# Side-chain changes in a helical minibinder against a family I36 peptidase inhibitor

A site that mixes greasy side chains with charges and backbone polar groups poses an awkward chemical problem: a binder must cover the former without leaving the latter short of partners. The target, a peptidase inhibitor of family I36 from Actinomycetes, presented such a surface across its loops and strands. All structures and binding outcomes described here were computational estimates, and none was measured.

Target sequence: MRTIRTAARLLAAGALAAAGTLALAAPAQAAPCGWQGDGTQDYNHCGTTNVMLTVEHVFGDDDHFCARPGMNNINAGNSPYNTWRTVYAYYDNGPTNCFYGWYR

Starting binder sequence: EKELAEKLLNELKAAAENALKKASTESQERQILRILSSKEFRVLVKSLKAGKAPEDAPELAQQFKDAFEAILAQ

The predicted pose of the binder on its target:
């Protein structure tokens, strides 16, 4: 089975091609990237730098959380802006290399 | 219409708070949180936050409140 189209995409992603033989990074191998959806309020950030997430809460306005690489527990109890339980989070093209923590 | 949306939103908030407070087992808590994280619940809440009350919003809100009570009765 030849997948020339796959190889072309890997070349575009350069650094991944070299690290692809290390297979999947440990966090990505252990859990899918993104919001886990299993009630844990966890977001698995599979990148290498901090990124800003939009965080949805059961009620009230969304706020933002700067996540580190790996698994992040996004517990609303630590948010100064919205204390309702978190129910979803996603990357929305916010800043990278932000400082870990909550933002309005 | 905006008044109805605000009323239903406040009712859902109160019901969710009550359900989470009264949940006495991890299973009950997990089931309640699964409803709160569900697409159906989030879509209704987002509509109500925008001041919109779909025609079936009162019935949907009652269905969610009934589901919380059913879980608590376990």
């Amino acid at each position: 089975m030849r997948t020339i189209r796959t190889a072309a995409r890997l070349l575009a992603a350069g650094a991944l091609a070299a690290a692809g033989t290390l297979a999947l990074a440990a966090p990505a191998q252990a859990a899918p990237c993104g919001w886990q959806g299993d009630g844990t309020q966890d977001y698995n950030h599979c990148g290498t730098t901090n990124v800003m997430l939009t965080v949805e809460h059961v009620f009230g306005d969304d706020d933002h959380f700067c996540a580190r690489p790996g698994m992040n527990n996004i517990n609303a109890g630590n948010s100064p802006y919205n204390t309702w339980r978190t129910v979803y989070a996603y990357y929305d093209n916010g800043p990278t290399n932000c400082f870990y923590g909550w933002y309005r | 219409e905006k008044e109805l949306a605000e009323k239903l939103l406040n009712e859902l908030k109160a019901a969710a708070e009550n359900a989470l407070k009264k949940a006495s087992t991890e299973s009950q808590e997990r089931q309640i949180l699964r409803i709160l994280s569900s697409k159906e619940f989030r879509v209704l809440v987002k509509s109500l936050k925008a001041g919109k009350a779909p025609e079936d919003a009162p019935e949907l809100a009652q269905q969610f409140k009934d589901a919380f009570e059913a879980i608590l009765a376990q």

In the starting model of the 74-residue binder, Leu9, Leu12, Lys13 and Ala16 of helix 1 joined Phe41, Val45 and Lys49 of helix 3 around the target's Phe59. Helix 2 lay against target Val58 and Arg85. Each round was built on the running best and compared with it.

## Round 1: Leu36→Glu and Ser37→Val

Leu36→Glu with Ser37→Val left predicted binding about the same. In helix 2, Glu36 met target Val58 as leucine had, while Val37 rested against target Val87, which serine had only grazed. The changes may have been individually neutral or may have offset each other. The starting design remained the running best.

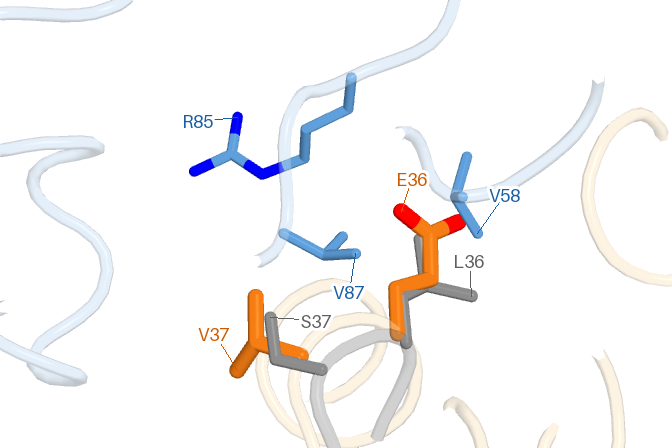
Leu36→Glu and Ser37→Val near target Val58, Arg85 and Val87, with old side chains gray, new ones orange and target residues blue. The close-ups each come from a single predicted structure, whose polar contacts are dashed; the description keeps to bonds found in a majority of the models.

## Round 2: Leu9→Pro and Glu17→Pro

The pair Leu9→Pro and Glu17→Pro was expected to hurt and was discarded. The original residues had touched target Phe59 and Trp84, respectively, but the variant could not be placed reliably. Proline lacks the amide hydrogen that helical hydrogen bonding requires, so helix 1 was plausibly disrupted.

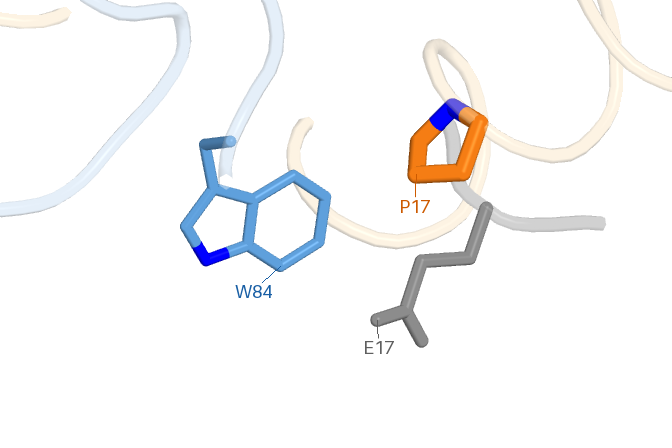
Glu17→Pro beside target Trp84.

## Round 3: Lys13→Ile and Phe41→Met

Lys13→Ile with Phe41→Met came out behind in the prediction and was not kept. Lys13 had spanned target Phe59 and Trp84, and Phe41 had also met Phe59. Reshaping both side chains may have spoiled the fit around that ring, although the variant's placement was too uncertain to show this.

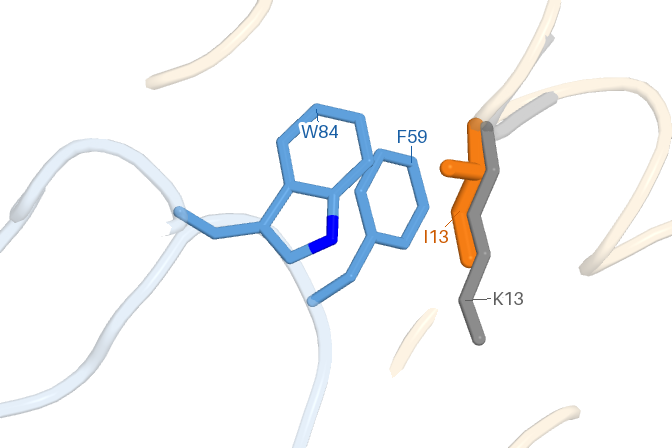
Lys13→Ile near target Phe59 and Trp84, with the variant overlaid on the earlier pose.

## Round 4: Leu33→Ile

Leu33→Ile was predicted to boost binding greatly and was carried forward. Both isomers lay against target Arg85 from helix 2, so the contacts did not explain the gain. Isoleucine branches closer to the backbone and may have fitted the arginine's hydrocarbon stem more closely.

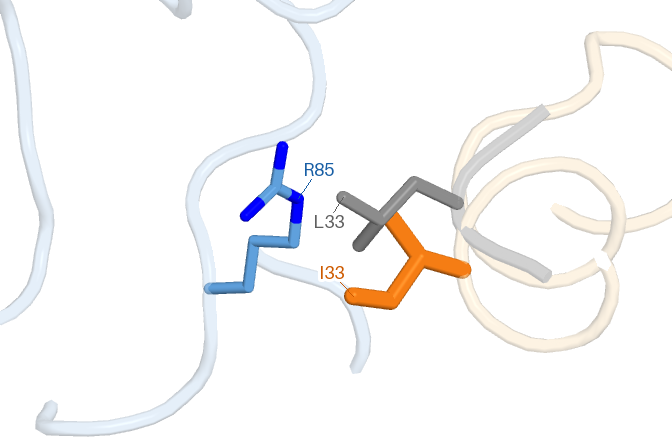
Leu33→Ile beside target Arg85.

## Round 5: Arg30→Leu and Ser37→Glu

With Arg30→Leu and Ser37→Glu, both in helix 2, the design came out far ahead in the prediction and became the running best. Arg30 had lacked a steady partner, whereas Leu30 met target Asp38. Ser37 had only brushed target Arg85 and Val87; Glu37 lay against target Gly37 and Val87 and hydrogen-bonded to the backbone of Asp38 and Gly39. A carboxylate is well suited to the amide hydrogens of such a loop.

The binder also shifted. Its Arg34 and Lys46 gained salt bridges to target Asp38 and Asp62, respectively, while its Lys13 left target Trp84 and its Lys49 left target Phe59. Neither change could be credited alone.

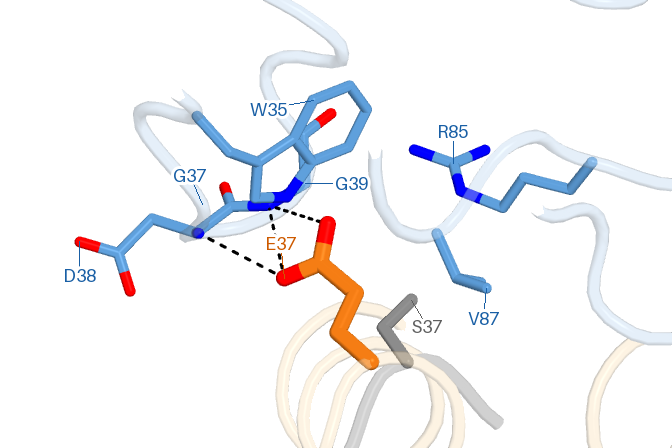
Ser37→Glu among target Trp35, Gly37, Asp38, Gly39, Arg85 and Val87.

## Round 6: Arg42→Phe and Lys49→Arg

The calculation strongly disfavored Arg42→Phe with Lys49→Arg, and the running best stood. In helix 3, Arg42 had formed a salt bridge with target Glu56 and lain along Val87 and Tyr88, while Lys49 had hydrogen-bonded to the backbone of target Gly60. No dependable arrangement emerged for the variant. Loss of the charge at position 42 was a plausible cause, but was not isolated.

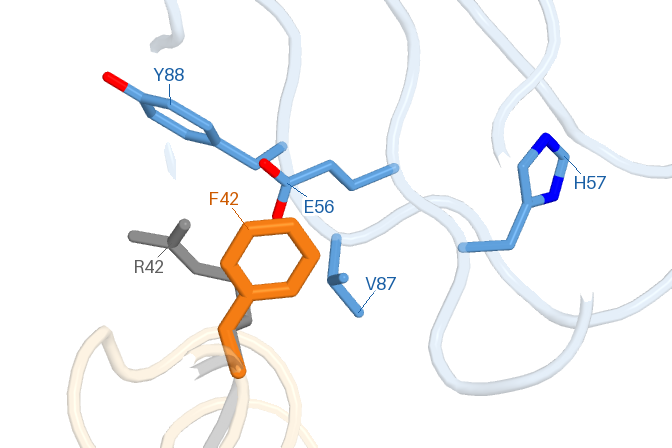
Arg42→Phe near target Glu56, His57, Val87 and Tyr88, overlaid on the earlier pose.

## Round 7: Leu36→Asp and Glu37→Gln

A variant carrying Leu36→Asp and Glu37→Gln was predicted to bind much more weakly and was set aside. Leu36 had covered target Val58 and Glu37 had held the loop backbone, but the new interface could not be modelled with confidence. Glutamine accepts hydrogen bonds less strongly than glutamate, and aspartate suits helices poorly, so either could have contributed.

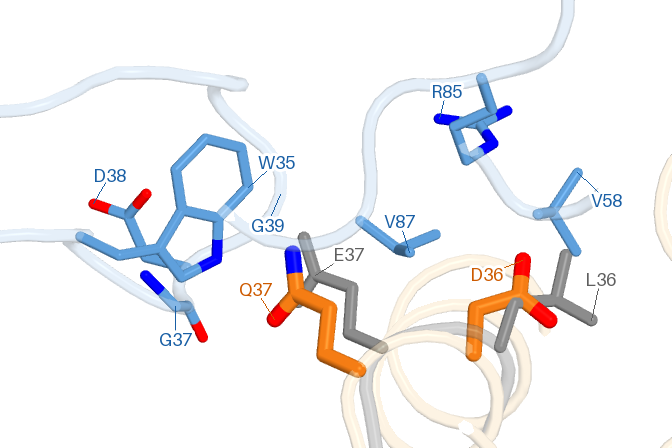
Glu37→Gln and Leu36→Asp with target Trp35, Gly37, Asp38, Gly39, Val58, Arg85 and Val87.

## Round 8: Lys21→Ser

Lys21→Ser made no appreciable difference to the prediction. Neither side chain at this helix 1 position made lasting contact with the target, which probably accounted for the indifference. The running best kept its lysine.

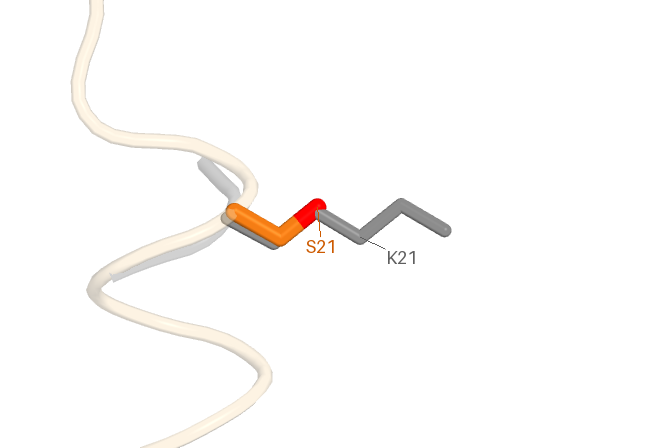
Lys21→Ser, with no target residue near enough to be drawn.

## Round 9: Glu37→Lys

Glu37→Lys was predicted to diminish binding sharply, so glutamate stayed. The variant had no well-defined position on the target. Lysine's ammonium group cannot accept hydrogen bonds from the backbone of target Asp38 and Gly39, and this single change suggested that the loop preferred a carboxylate.

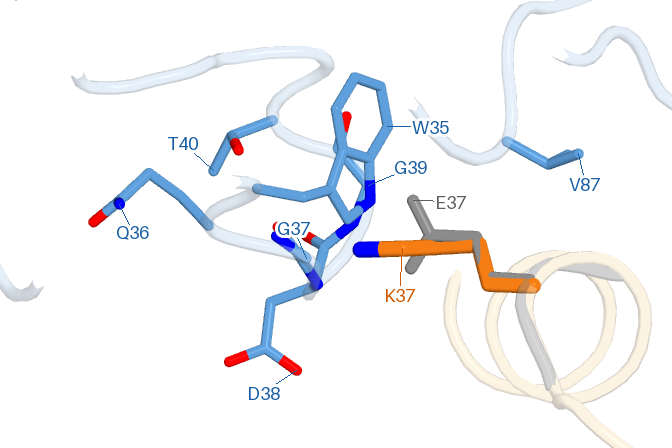
Glu37→Lys near target Trp35 to Thr40 and Val87, overlaid on the earlier pose.

## Round 10: Leu36→Arg and Glu37→His

Together, Leu36→Arg and Glu37→His were expected to hurt severely, and both were rejected. No trustworthy model showed what replaced the old contacts with target Val58 and the loop backbone. Histidine probably substituted poorly for the carboxylate, and arginine may have brought unwelcome positive charge near target Arg85.

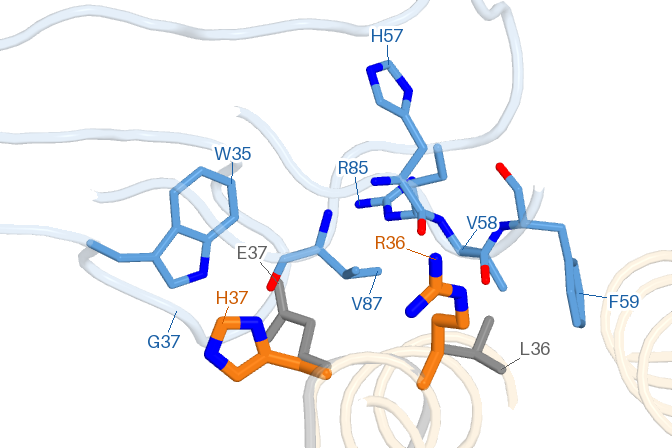
Glu37→His and Leu36→Arg near target Trp35, Gly37, Val58, Arg85 and Val87, overlaid on the earlier pose.

## Round 11: Lys13→Leu and Lys46→Tyr

Lys13→Leu with Lys46→Tyr came out far behind in the prediction and was dropped. Lys13 had touched target Phe59, and Lys46 had formed salt bridges with target Glu56 and Asp62. The new contacts were uncertain, but neutral tyrosine could not have kept those ion pairs, which may explain part of the loss.

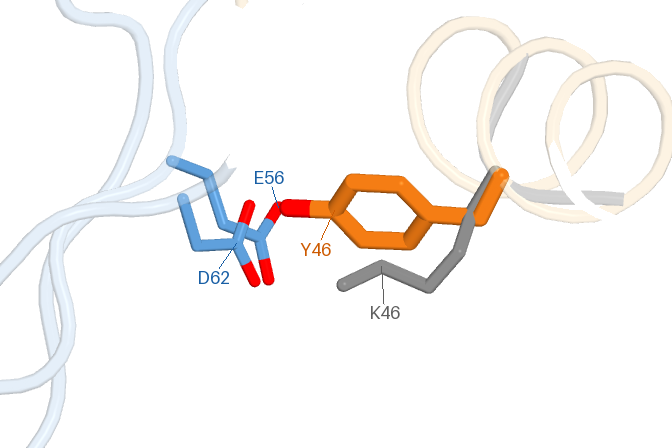
Lys46→Tyr near target Glu56 and Asp62, overlaid on the earlier pose.

## Round 12: Lys13→Phe

Lys13→Phe was heavily disfavored by the calculation, leaving the running best unchanged. Phe13 kept the contact with target Phe59 and added Trp84. Elsewhere, however, binder Glu17 left Trp84, Arg34 lost its salt bridge to target Asp38, and Glu37 withdrew from target Gly37. The bulky ring seemed to gain local contact at the expense of the wider fit.

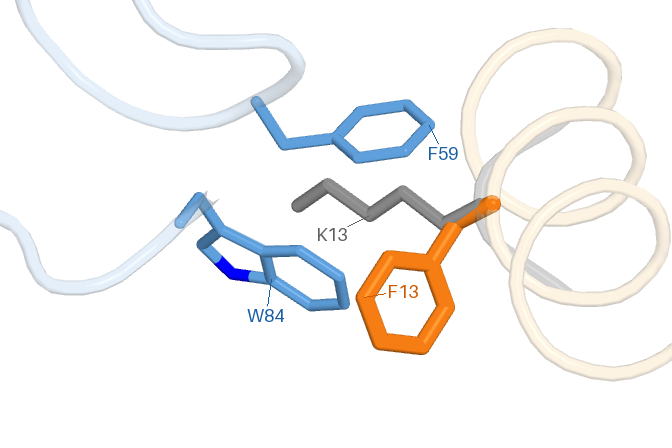
Lys13→Phe beside target Phe59 and Trp84.

## Round 13: Phe41→Met and Lys46→Asn

Phe41→Met with Lys46→Asn was predicted to diminish binding greatly and was not retained. Met41 gave up the contact with target Phe59, and Asn46 offered a hydrogen bond to target Glu56 in place of the salt bridges to Glu56 and Asp62.

Binder Lys13 regained target Trp84, and Lys49 settled against target Phe59 and Gly60. Meanwhile, binder Arg34 and Glu37 lost their bonds to target Asp38, and Glu37 left target Gly37. The added packing apparently could not repay the lost polar interactions.

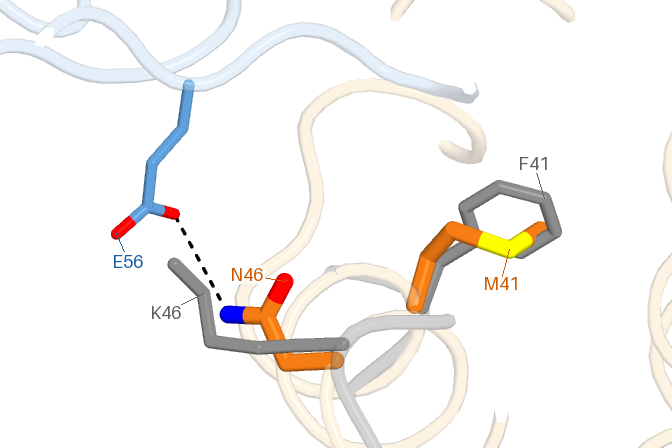
Lys46→Asn and Phe41→Met with target Glu56, the old binder overlaid on the new pose.

## Round 14: Lys13→Met

The Lys13→Met variant was predicted to bind more weakly, and lysine was retained. Methionine still met target Phe59, but binder Glu17 lost target Trp84 and binder Lys46 lost its bridge to target Asp62. Because methionine resembles lysine in length and flexibility, the charged tip may have helped to position neighbors such as Glu17, one helical turn away.

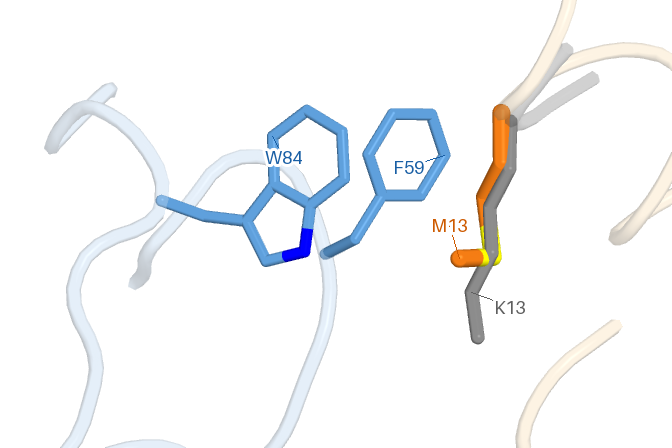
Lys13→Met beside target Phe59 and Trp84.

## Round 15: Ala16→Val and Lys49→Gln

Ala16→Val with Lys49→Gln was expected to help, and both entered the running best. Val16 presented a larger nonpolar group than alanine to target Phe59. Gln49 preserved the hydrogen bond to the backbone of target Gly60 and also nestled against that residue. Binder Phe41 moved off Phe59, and Lys46 now touched target Glu56 without a salt bridge. A closer fit to this loop may have outweighed those losses, though the two changes were not separated.

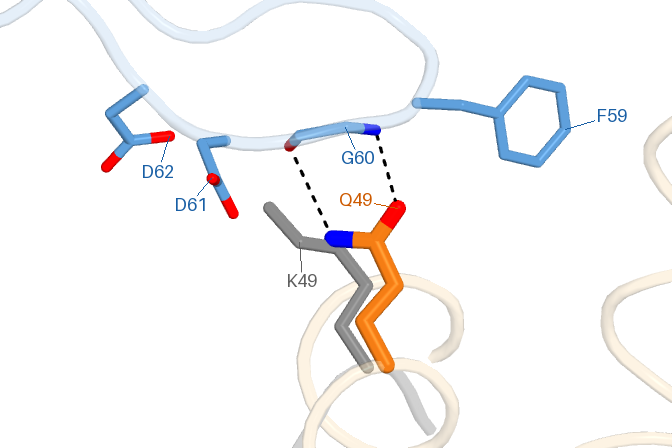
Lys49→Gln near target Phe59, Gly60, Asp61 and Asp62.

## Round 16: Arg42→Trp and Val45→Met

Arg42→Trp with Val45→Met fell far behind in the prediction and was not adopted. Arg42 had engaged target Glu56, Val87 and Tyr88, and Val45 had adjoined target Phe59; the variant yielded no convincing complex. As in round 6, an aromatic residue removed the charge that paired with Glu56, but crowding by methionine was also possible.

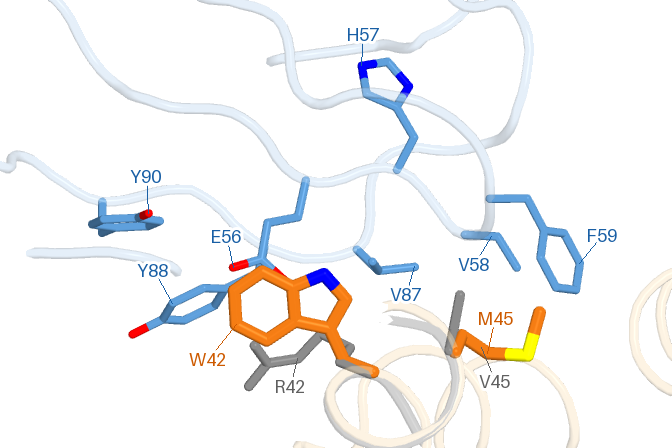
Arg42→Trp and Val45→Met near target Glu56 to Phe59, Val87, Tyr88 and Tyr90, overlaid on the earlier pose.

## The design with Ala16→Val, Arg30→Leu, Leu33→Ile, Ser37→Glu and Lys49→Gln

The best design overall combined the changes of rounds 4, 5 and 15. It was predicted to bind far more tightly than the start, and its interface was modelled with confidence.

Final binder sequence: EKELAEKLLNELKAAVENALKKASTESQELQIIRILESKEFRVLVKSLQAGKAPEDAPELAQQFKDAFEAILAQ

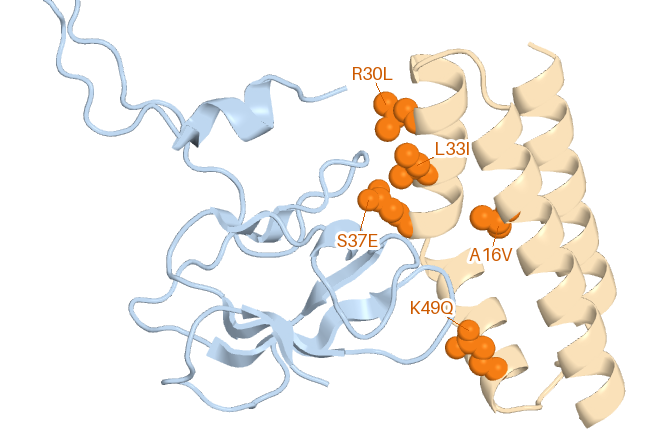
The whole final complex, with the target pale blue, the binder pale orange and the side chains that differ from the start as orange spheres.

## What the predictions favored at this site

The predictions favored a nonpolar cradle for target Phe59, formed by binder Leu9, Leu12, Val16, Val45 and the stem of Lys13, with Glu17 against target Trp84. Along helix 2, they preferred isoleucine to leucine at position 33, against target Arg85, and glutamate at position 37, bonded to the backbone of target Asp38 and Gly39. Binder Leu36 covered target Val58, and Leu30 met target Asp38.

Around this center, the favored design matched acids with bases: binder Arg34 with target Asp38, Arg42 with Glu56, and Lys46 with Asp62. Binder Gln49 supplied a neutral hydrogen-bonding partner for the backbone of target Gly60.

The clearest changes to avoid, because they were tested singly, were lysine at position 37 and phenylalanine or methionine at position 13. Paired changes argued less directly against prolines in helix 1, aromatic residues at position 42, neutral residues at position 46, and glutamine or histidine at position 37. Across the series, the calculation did not reward extra hydrophobic bulk that came at the cost of the wider polar network.